# Designing a minibinder for a soybean U-box protein

Covering a nonpolar protein surface frees ordered water, but burying a nearby charge without a partner costs energy. The site considered here, on U-box domain-containing protein 14-like from Glycine subgen. Soja, poses both problems: its helices display valines, leucines and methionines alongside tyrosines and charged residues. All structures and outcomes below come from a prediction model, and real binding may differ.

Target sequence: MAKENAACVLLRLSQVEESKAAIGRSGAIPLLVCLLESGGFHAKKDASTALYSLCMVKENKTRAVKAGIMKVLVELMADIESNIVDKSAYVVSVLVAVPEARAALVEEGGMPMLVEIVEVGM

Starting 80-residue minibinder: MKISFKKIVEASKDREIARKYYKKQAREARKVLEKGNPTDKELEIIIHILLLRIPALKNPDDPLFKEYAKKLLEEFGPLD

Here is the predicted structure of the unmutated complex.
């Protein structure tokens, strides 16, 4: 609804490189994390795509970790059958360039989960 | 720990070889994690090896998968 329209607008704005840091400073990242956690499929898809783009900028990686994104991403990836698991993995892949994201992944139980996926999946 | 993203990417061309290679890499990652105390760089590399498997399983033809694999080779290759 209104939250899902906001994700779509933020996705469009996040395609402009110069805007990424400004969008992150504006408070958009906690909103996108909320949509990633609680949104319907379309909102999760748009939020994950926006977060992937915004988190190309280092200061936004830190903002996303502080907003609690890693817990949400671990939960989404644990549902290996979902339509969002690969998008979630791509978001994690850009976040873990910073040490606080790696620490959060460990703290949220992400490492045993990832090992299980690789050993069992396929 | 010596892990080669180049071999992982090349193994993706054949699903049977990729499956065996990924299982081997997961076992090596498990050993490092269970001993506890990977260096920061070792942890980062292990995370990427395990993460790369997810898009490889879901959609290996995705341009994002190819870009991710390419970035890993550039940043961490030649790794081992």
């Amino acid at each position: 609804m209104a939250k899902e329209n906001a994700a779509c607008v933020l996705l469009r704005l996040s395609q402009v490189e110069e805007s990424k840091a400004a969008i992150g400073r504006s408070g958009a990242i906690p909103l996108l994390v909320c949509l990633l956690e609680s949104g319907g499929f379309h909102a999760k898809k748009d939020a994950s795509t926006a977060l992937y783009s915004l988190c190309m900028v280092k200061e936004n990686k830190t903002r996303a970790v502080k907003a609690g994104i890693m817990k949400v991403l671990v939960e989404l990836m644990a549902d290996i059958e979902s339509n969002i698991v690969d998008k979630s993995a791509y978001v994690v892949s850009v976040l873990v360039a910073v040490p606080e994201a790696r620490a959060a992944l460990v703290e949220e139980g992400g490492m045993p989960m990832l090992v299980e996926i690789v050993e069992v999946g396929m | 720990m010596k892990i080669s993203f180049k071999k992982i990417v090349e193994a993706s061309k054949d699903r049977e070889i990729a499956r065996k290679y990924y299982k081997k890499q997961a076992r090596e990652a498990r050993k490092v994690l269970e001993k506890g105390n990977p260096t920061d760089k070792e942890l980062e590399i292990i995370i990427h090896i395990l993460l790369l498997r997810i898009p490889a399983l879901k959609n290996p033809d995705d341009p994002l998968f190819k870009e991710y694999a390419k970035k890993l080779l550039e940043e961490f290759g030649p790794l081992d």

Binder helix 3 supplies most of the initial contacts, flanked by helices 2 and 4. Each round mutates the current lead, the best binder so far, and is compared with it. Mutations come in pairs, so individual effects can only be inferred.

## Round 1

The mutations p.Ile54His and p.Leu57Asp, both in helix 3, are predicted to be harmful. Ile54 lies against target Val85, Ala89 and Ile117; histidine keeps only Val85 of these and adds Met122. Asp57 scarcely reaches target Met122, which leucine covers. Polar groups probably suit this greasy patch poorly, and the starting design stays.

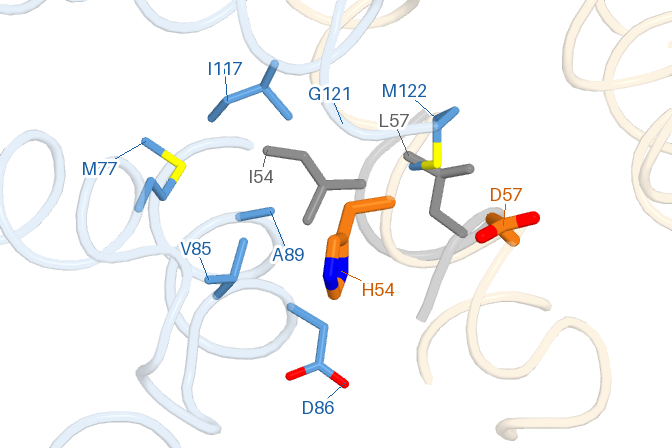
Mutations p.Ile54His and p.Leu57Asp near target Val85, Ala89, Ile117 and Met122, with old side chains gray, new ones orange and target residues blue. Throughout, dashed lines are the polar contacts of just the one model drawn; the text goes by what most predictions agree on, which may be fewer bonds.

## Round 2

Combining p.Leu50Tyr in helix 3 with p.Tyr68Leu in helix 4 has a strongly negative predicted effect, and both are dropped. Tyr50 keeps target Leu114, Val115 and Val118 and adds Met111, but binder Leu33 and Leu43 lose Met111. Leu68 still meets target Tyr90 and Ser93. A hydroxyl among nonpolar groups at 50, or the missing ring at 68, may be responsible.

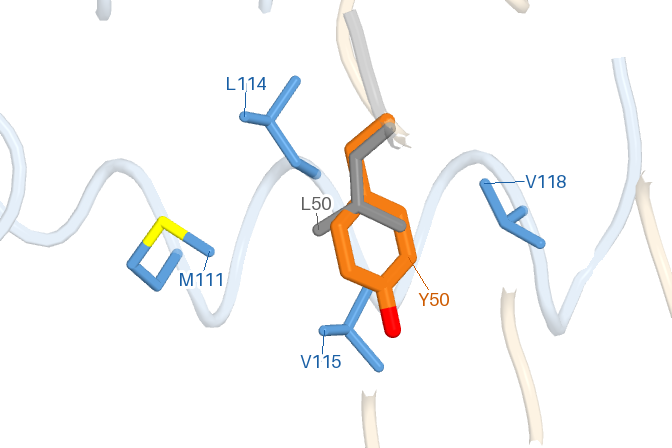
Mutation p.Leu50Tyr beside target Met111, Leu114, Val115 and Val118.

## Round 3

With p.Lys58Arg in helix 3 and p.Phe65Asn in helix 4, the binder underperforms badly in silico. Arg58 adds a salt bridge to target Asp86 and hydrogen bonds to the backbone of Ile80 and Ser82. Asn65 preserves the backbone hydrogen bond to target Tyr90. These contacts do not explain the setback, though the phenylalanine ring may support the binder's own fold. Neither mutation is kept.

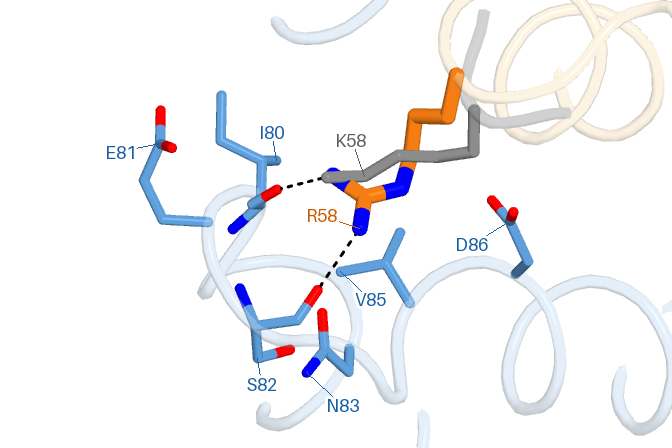
Mutation p.Lys58Arg near target Ile80, Ser82, Val85 and Asp86.

## Round 4

The pair p.Glu44Asp and p.Tyr68Arg is predicted to be very harmful and is discarded. In the current lead, Glu44 of helix 3 forms a salt bridge with target Arg102, while Tyr68 rests on target Tyr90 and Ser93. The model cannot place the mutant reliably, so its contacts are unknown. Aspartate has less reach, and arginine replaces a ring with a charge; either could matter.

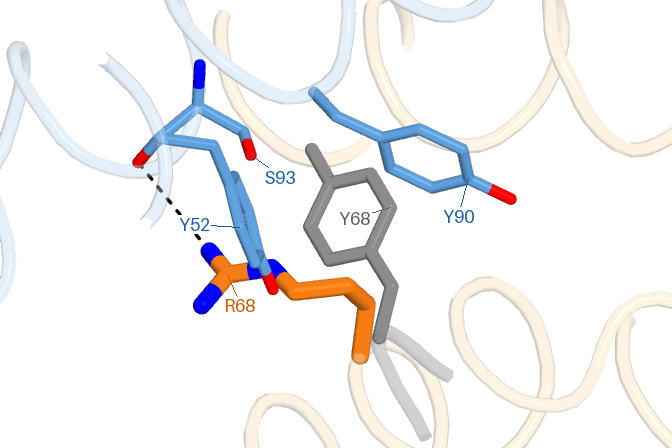
Mutation p.Tyr68Arg with target Tyr52, Tyr90 and Ser93.

## Round 5

Together, p.Arg27Lys in helix 2 and p.Leu64Gln in helix 4 are predicted to be harmless but bring no gain. Either basic residue at 27 only grazes target Glu119. Gln64 gives up target Tyr52 but holds Tyr90, suggesting some tolerance for a neutral polar group here. The current lead stands.

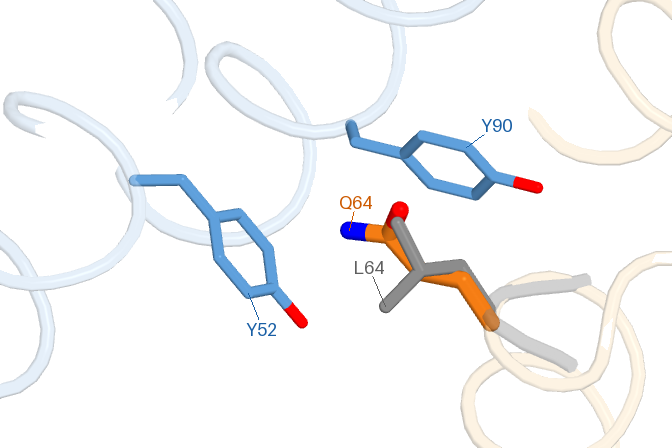
Mutation p.Leu64Gln next to target Tyr52 and Tyr90.

## Round 6

For p.Leu43Arg in helix 3 and p.Asp62Glu in the following loop, the predicted effect is negative. Leu43 covers target Val106 and Met111, whereas arginine merely brushes Val106. Glu62, like aspartate, leaves a negative charge near target Asp86. The pair apparently sacrifices nonpolar packing without relieving repulsion, and it is set aside.

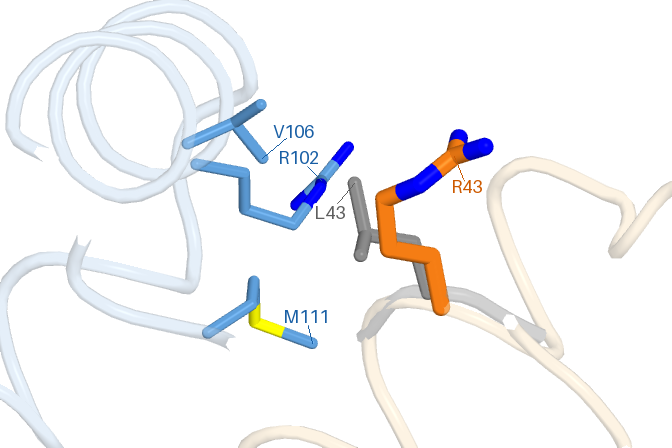
Mutation p.Leu43Arg near target Arg102, Val106 and Met111.

## Round 7

A binder carrying p.Glu44Leu and p.Leu50Phe outperforms the current lead in silico and replaces it. Leu44 trades the salt bridge for packing against target Val96 and Arg102. Phe50 meets the same target residues as leucine, Leu114, Val115 and Val118, and binder Tyr22 gains target Val118 and Met122. A larger ring without a hydroxyl plausibly covers this patch better, though either mutation could account for the gain.

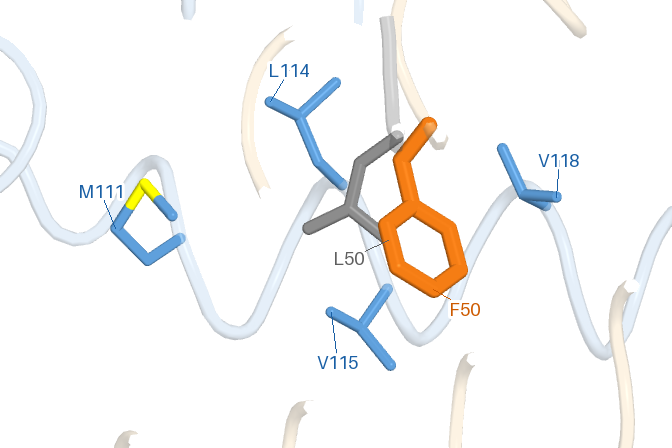
Mutation p.Leu50Phe against target Met111, Leu114, Val115 and Val118.

## Round 8

Introducing p.Leu33Val in helix 2 and p.His48Leu in helix 3 has a strongly negative predicted effect. Val33 retains target Met111 and adds Pro112, but Leu48 has no lasting target contact where histidine meets Ser93. Leucine may be a poor neighbor for that hydroxyl, and valine is less favorable in a helix. Both are rejected.

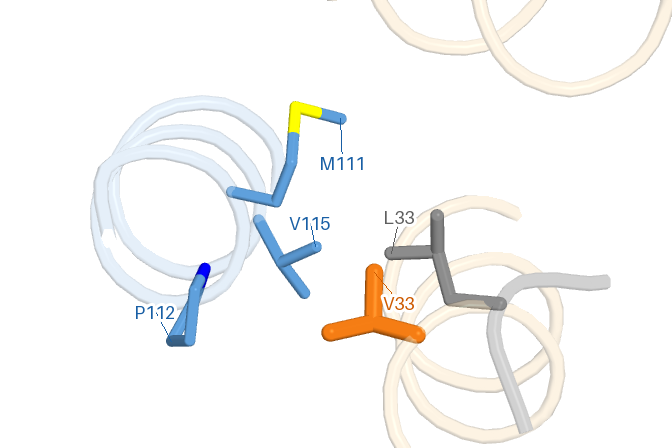
Mutation p.Leu33Val beside target Met111, Pro112 and Val115.

## Round 9

The variant with p.Lys58Asn and p.Leu64Val greatly underperforms in silico and is not retained. Lys58 lies along target Val85 and Asp86 and hydrogen-bonds to the Ser82 backbone; the shorter asparagine keeps none of this. Val64 loses target Tyr52, but so does the tolerated Gln64. Both new residues are weak helix formers, which may matter more than the lost contacts.

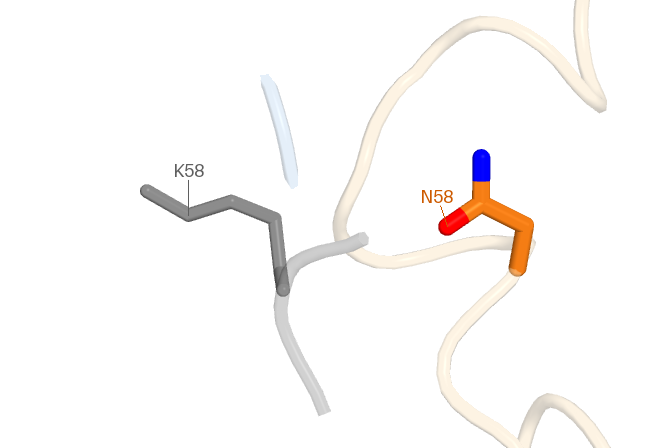
Mutation p.Lys58Asn, with the old binder overlaid on the new pose and no target residue near enough to draw.

## Round 10

Two valine mutations, p.Arg30Val in helix 2 and p.Leu43Val, are predicted to be severely harmful. Arg30 lies on target Val115 and pairs with Glu119, while Leu43 touches target Arg102, Val106 and Met111. Neither valine keeps steady hold of the target, suggesting that nonpolar character cannot replace reach. The current lead is unchanged.

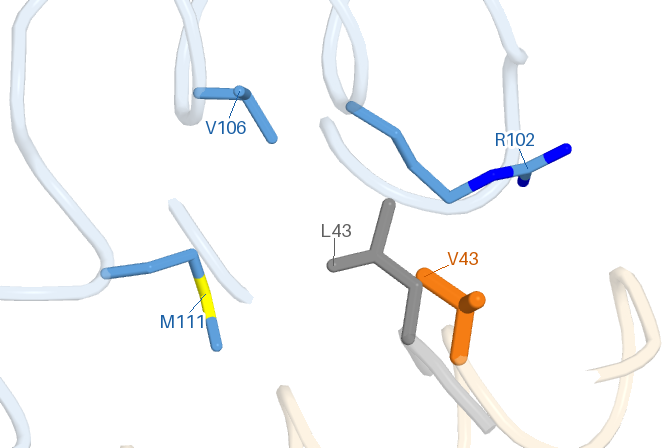
Mutation p.Leu43Val with target Arg102, Val106 and Met111.

## Round 11

The predicted effect of p.Asp40Leu in helix 3 with p.Tyr68Glu is strongly negative. Leu40 still touches target Arg102 but forfeits aspartate's salt bridge, leaving that charge beside leucines at binder positions 40 and 44. Glu68 gains hydrogen bonds to target Tyr52 and Ser93, which may not repay the loss of the ring and the cost of shedding water. The pair is dropped.

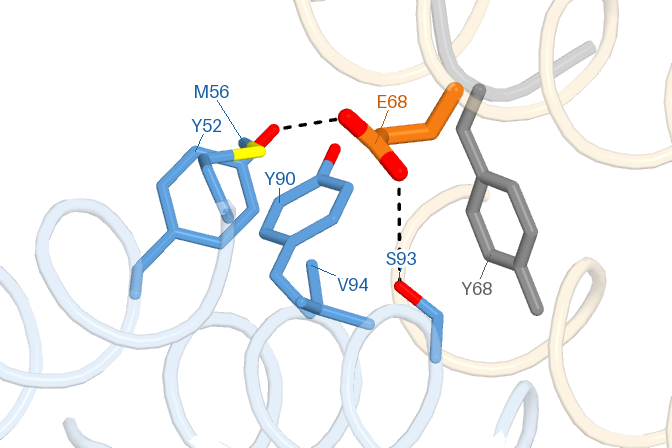
Mutation p.Tyr68Glu among target Tyr52, Tyr90 and Ser93.

## Round 12

The reversion p.Leu44Glu, together with p.Pro55Leu in helix 3, is predicted to be helpful. Glu44 releases target Val96 and restores the salt bridge to Arg102. Pro55 touches only target Tyr90, whereas leucine also reaches Asp86 and Ala89 and supplies the backbone NH that proline lacks. Charge pairing, broader packing and a more regular helix may all contribute. This design, still carrying Phe50, becomes the current lead.

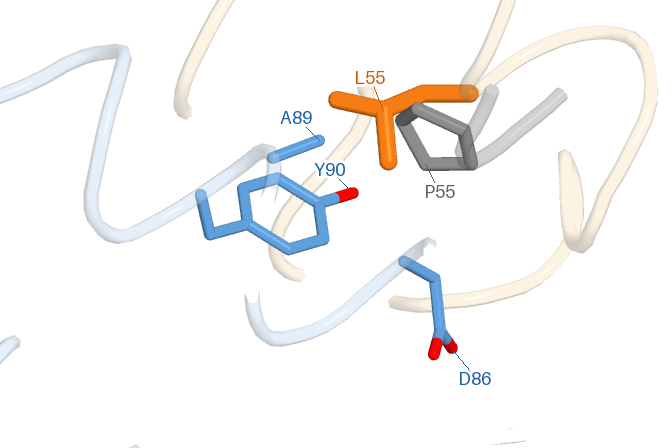
Mutation p.Pro55Leu against target Asp86, Ala89 and Tyr90.

## Round 13

Making p.Arg53Met and p.Lys58Ala in helix 3 leaves the predicted result about level, so the current lead stays. Met53 keeps target Val118 but loses arginine's hydrogen bond to the Gly121 backbone. Ala58 gives up target Val85 and a hydrogen bond to the Ile80 backbone. These bonds seem dispensable, although new helix 2 contacts with target Val118 and Glu119 may compensate.

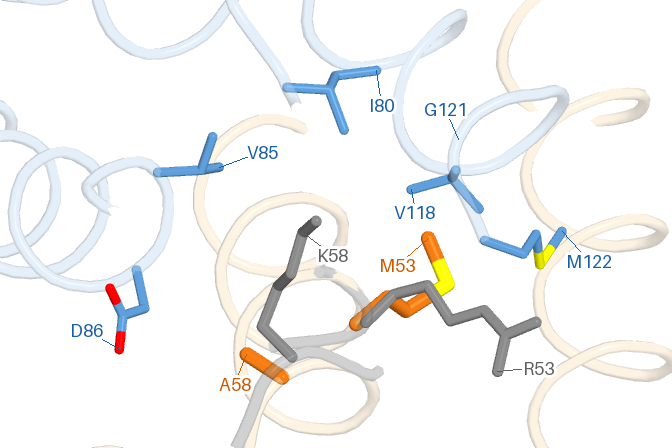
Mutations p.Arg53Met and p.Lys58Ala near target Ile80, Val85, Val118 and Gly121.

## Round 14

When p.Lys58Ala accompanies p.Phe65Tyr, the binder underperforms sharply in silico, and both are discarded. Ala58 again only skims target Asp86, and Tyr65 keeps the backbone hydrogen bond to target Tyr90. Because Ala58 is tolerated in round 13, suspicion falls on the added hydroxyl at 65, although that position's contacts reveal no reason.

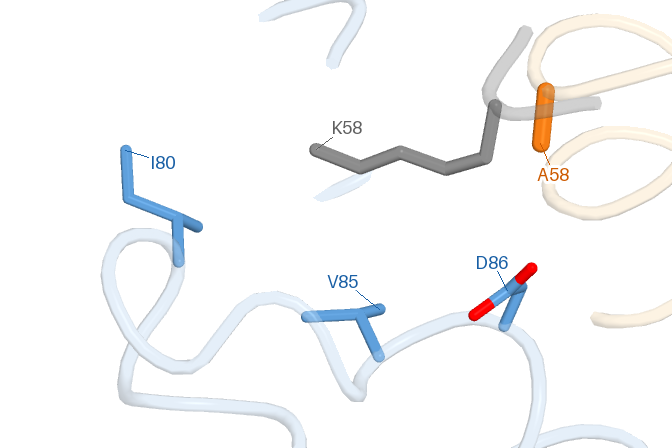
Mutation p.Lys58Ala with target Ile80, Val85 and Asp86.

## Round 15

The mutations p.Leu43Ile and p.Phe50Ile have a large negative predicted effect and are not adopted. Phe50 spans target Met111, Leu114, Val115 and Val118, but isoleucine reaches only Leu114. Ile43 scarcely meets target Met111, on which leucine rests. Side chains that branch close to the backbone appear to have the wrong shape for this surface.

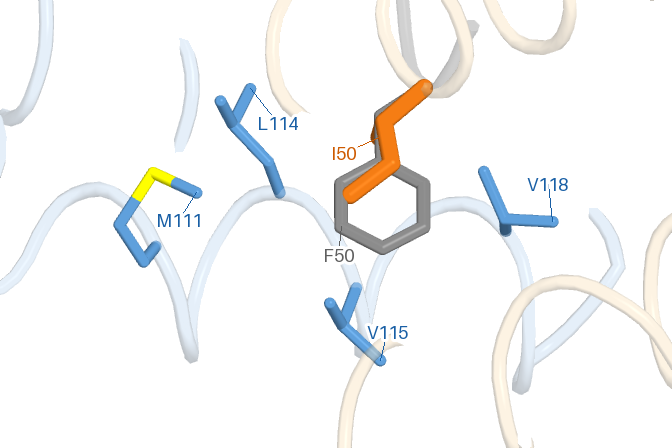
Mutation p.Phe50Ile beside target Met111, Leu114, Val115 and Val118.

## Round 16

In helix 4, p.Leu64Arg and p.Lys71Glu are predicted to be harmful, and the current lead is retained. Arg64 still lies against target Tyr52 and Tyr90, while Glu71 loses lysine's faint contact with target Tyr52 and Met56. Such small contact changes explain little, but a charge at 64 may be less acceptable than neutral glutamine.

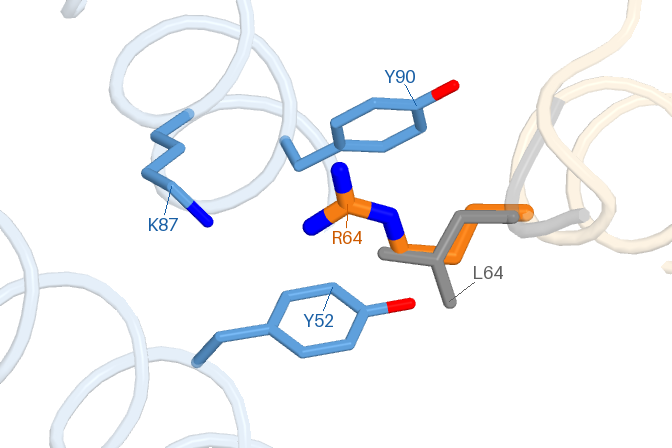
Mutation p.Leu64Arg near target Tyr52, Lys87 and Tyr90.

## The resulting design

The best design comes from round 12 and differs from the start only by p.Leu50Phe and p.Pro55Leu. It far outperforms the starting binder in silico, and its interface is modelled with confidence.

Final sequence: MKISFKKIVEASKDREIARKYYKKQAREARKVLEKGNPTDKELEIIIHIFLLRILALKNPDDPLFKEYAKKLLEEFGPLD

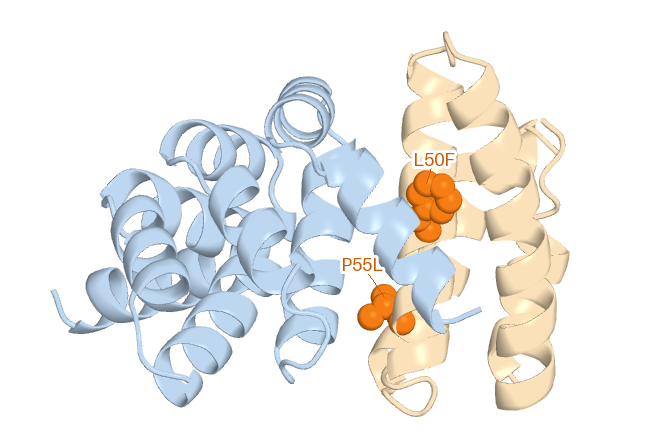
The whole final complex, with the target pale blue, the binder pale orange and side chains that differ from the start shown as orange spheres.

## What this target wants

The predictions favor a nonpolar face on binder helix 3: phenylalanine at 50 over target Met111, Leu114, Val115 and Val118, leucine at 55 over target Ala89 and Tyr90, and leucine at 43 against target Met111. Binder Ile47 and Leu51, never mutated, fill the middle, and Ile54 and Leu57 extend the face.

At the margins, the favored design uses long charged side chains, pairing binder Arg30 with target Glu119 and binder Glu44 with target Arg102, although a leucine at 44 also appears workable. It keeps binder Leu33 on target Met111, binder His48 on target Ser93, and binder Phe65 and Tyr68 by target Tyr90. Binder positions 27, 53, 58 and 64 accept some substitutions but should not be treated as free.

Within the limits of paired mutations, the predictions argue against polar groups at binder positions 54 and 57, arginine, valine or isoleucine at 43, tyrosine or isoleucine at 50, and replacement of the rings at 65 and 68. They favor well-fitted nonpolar packing over simply adding hydrogen bonds.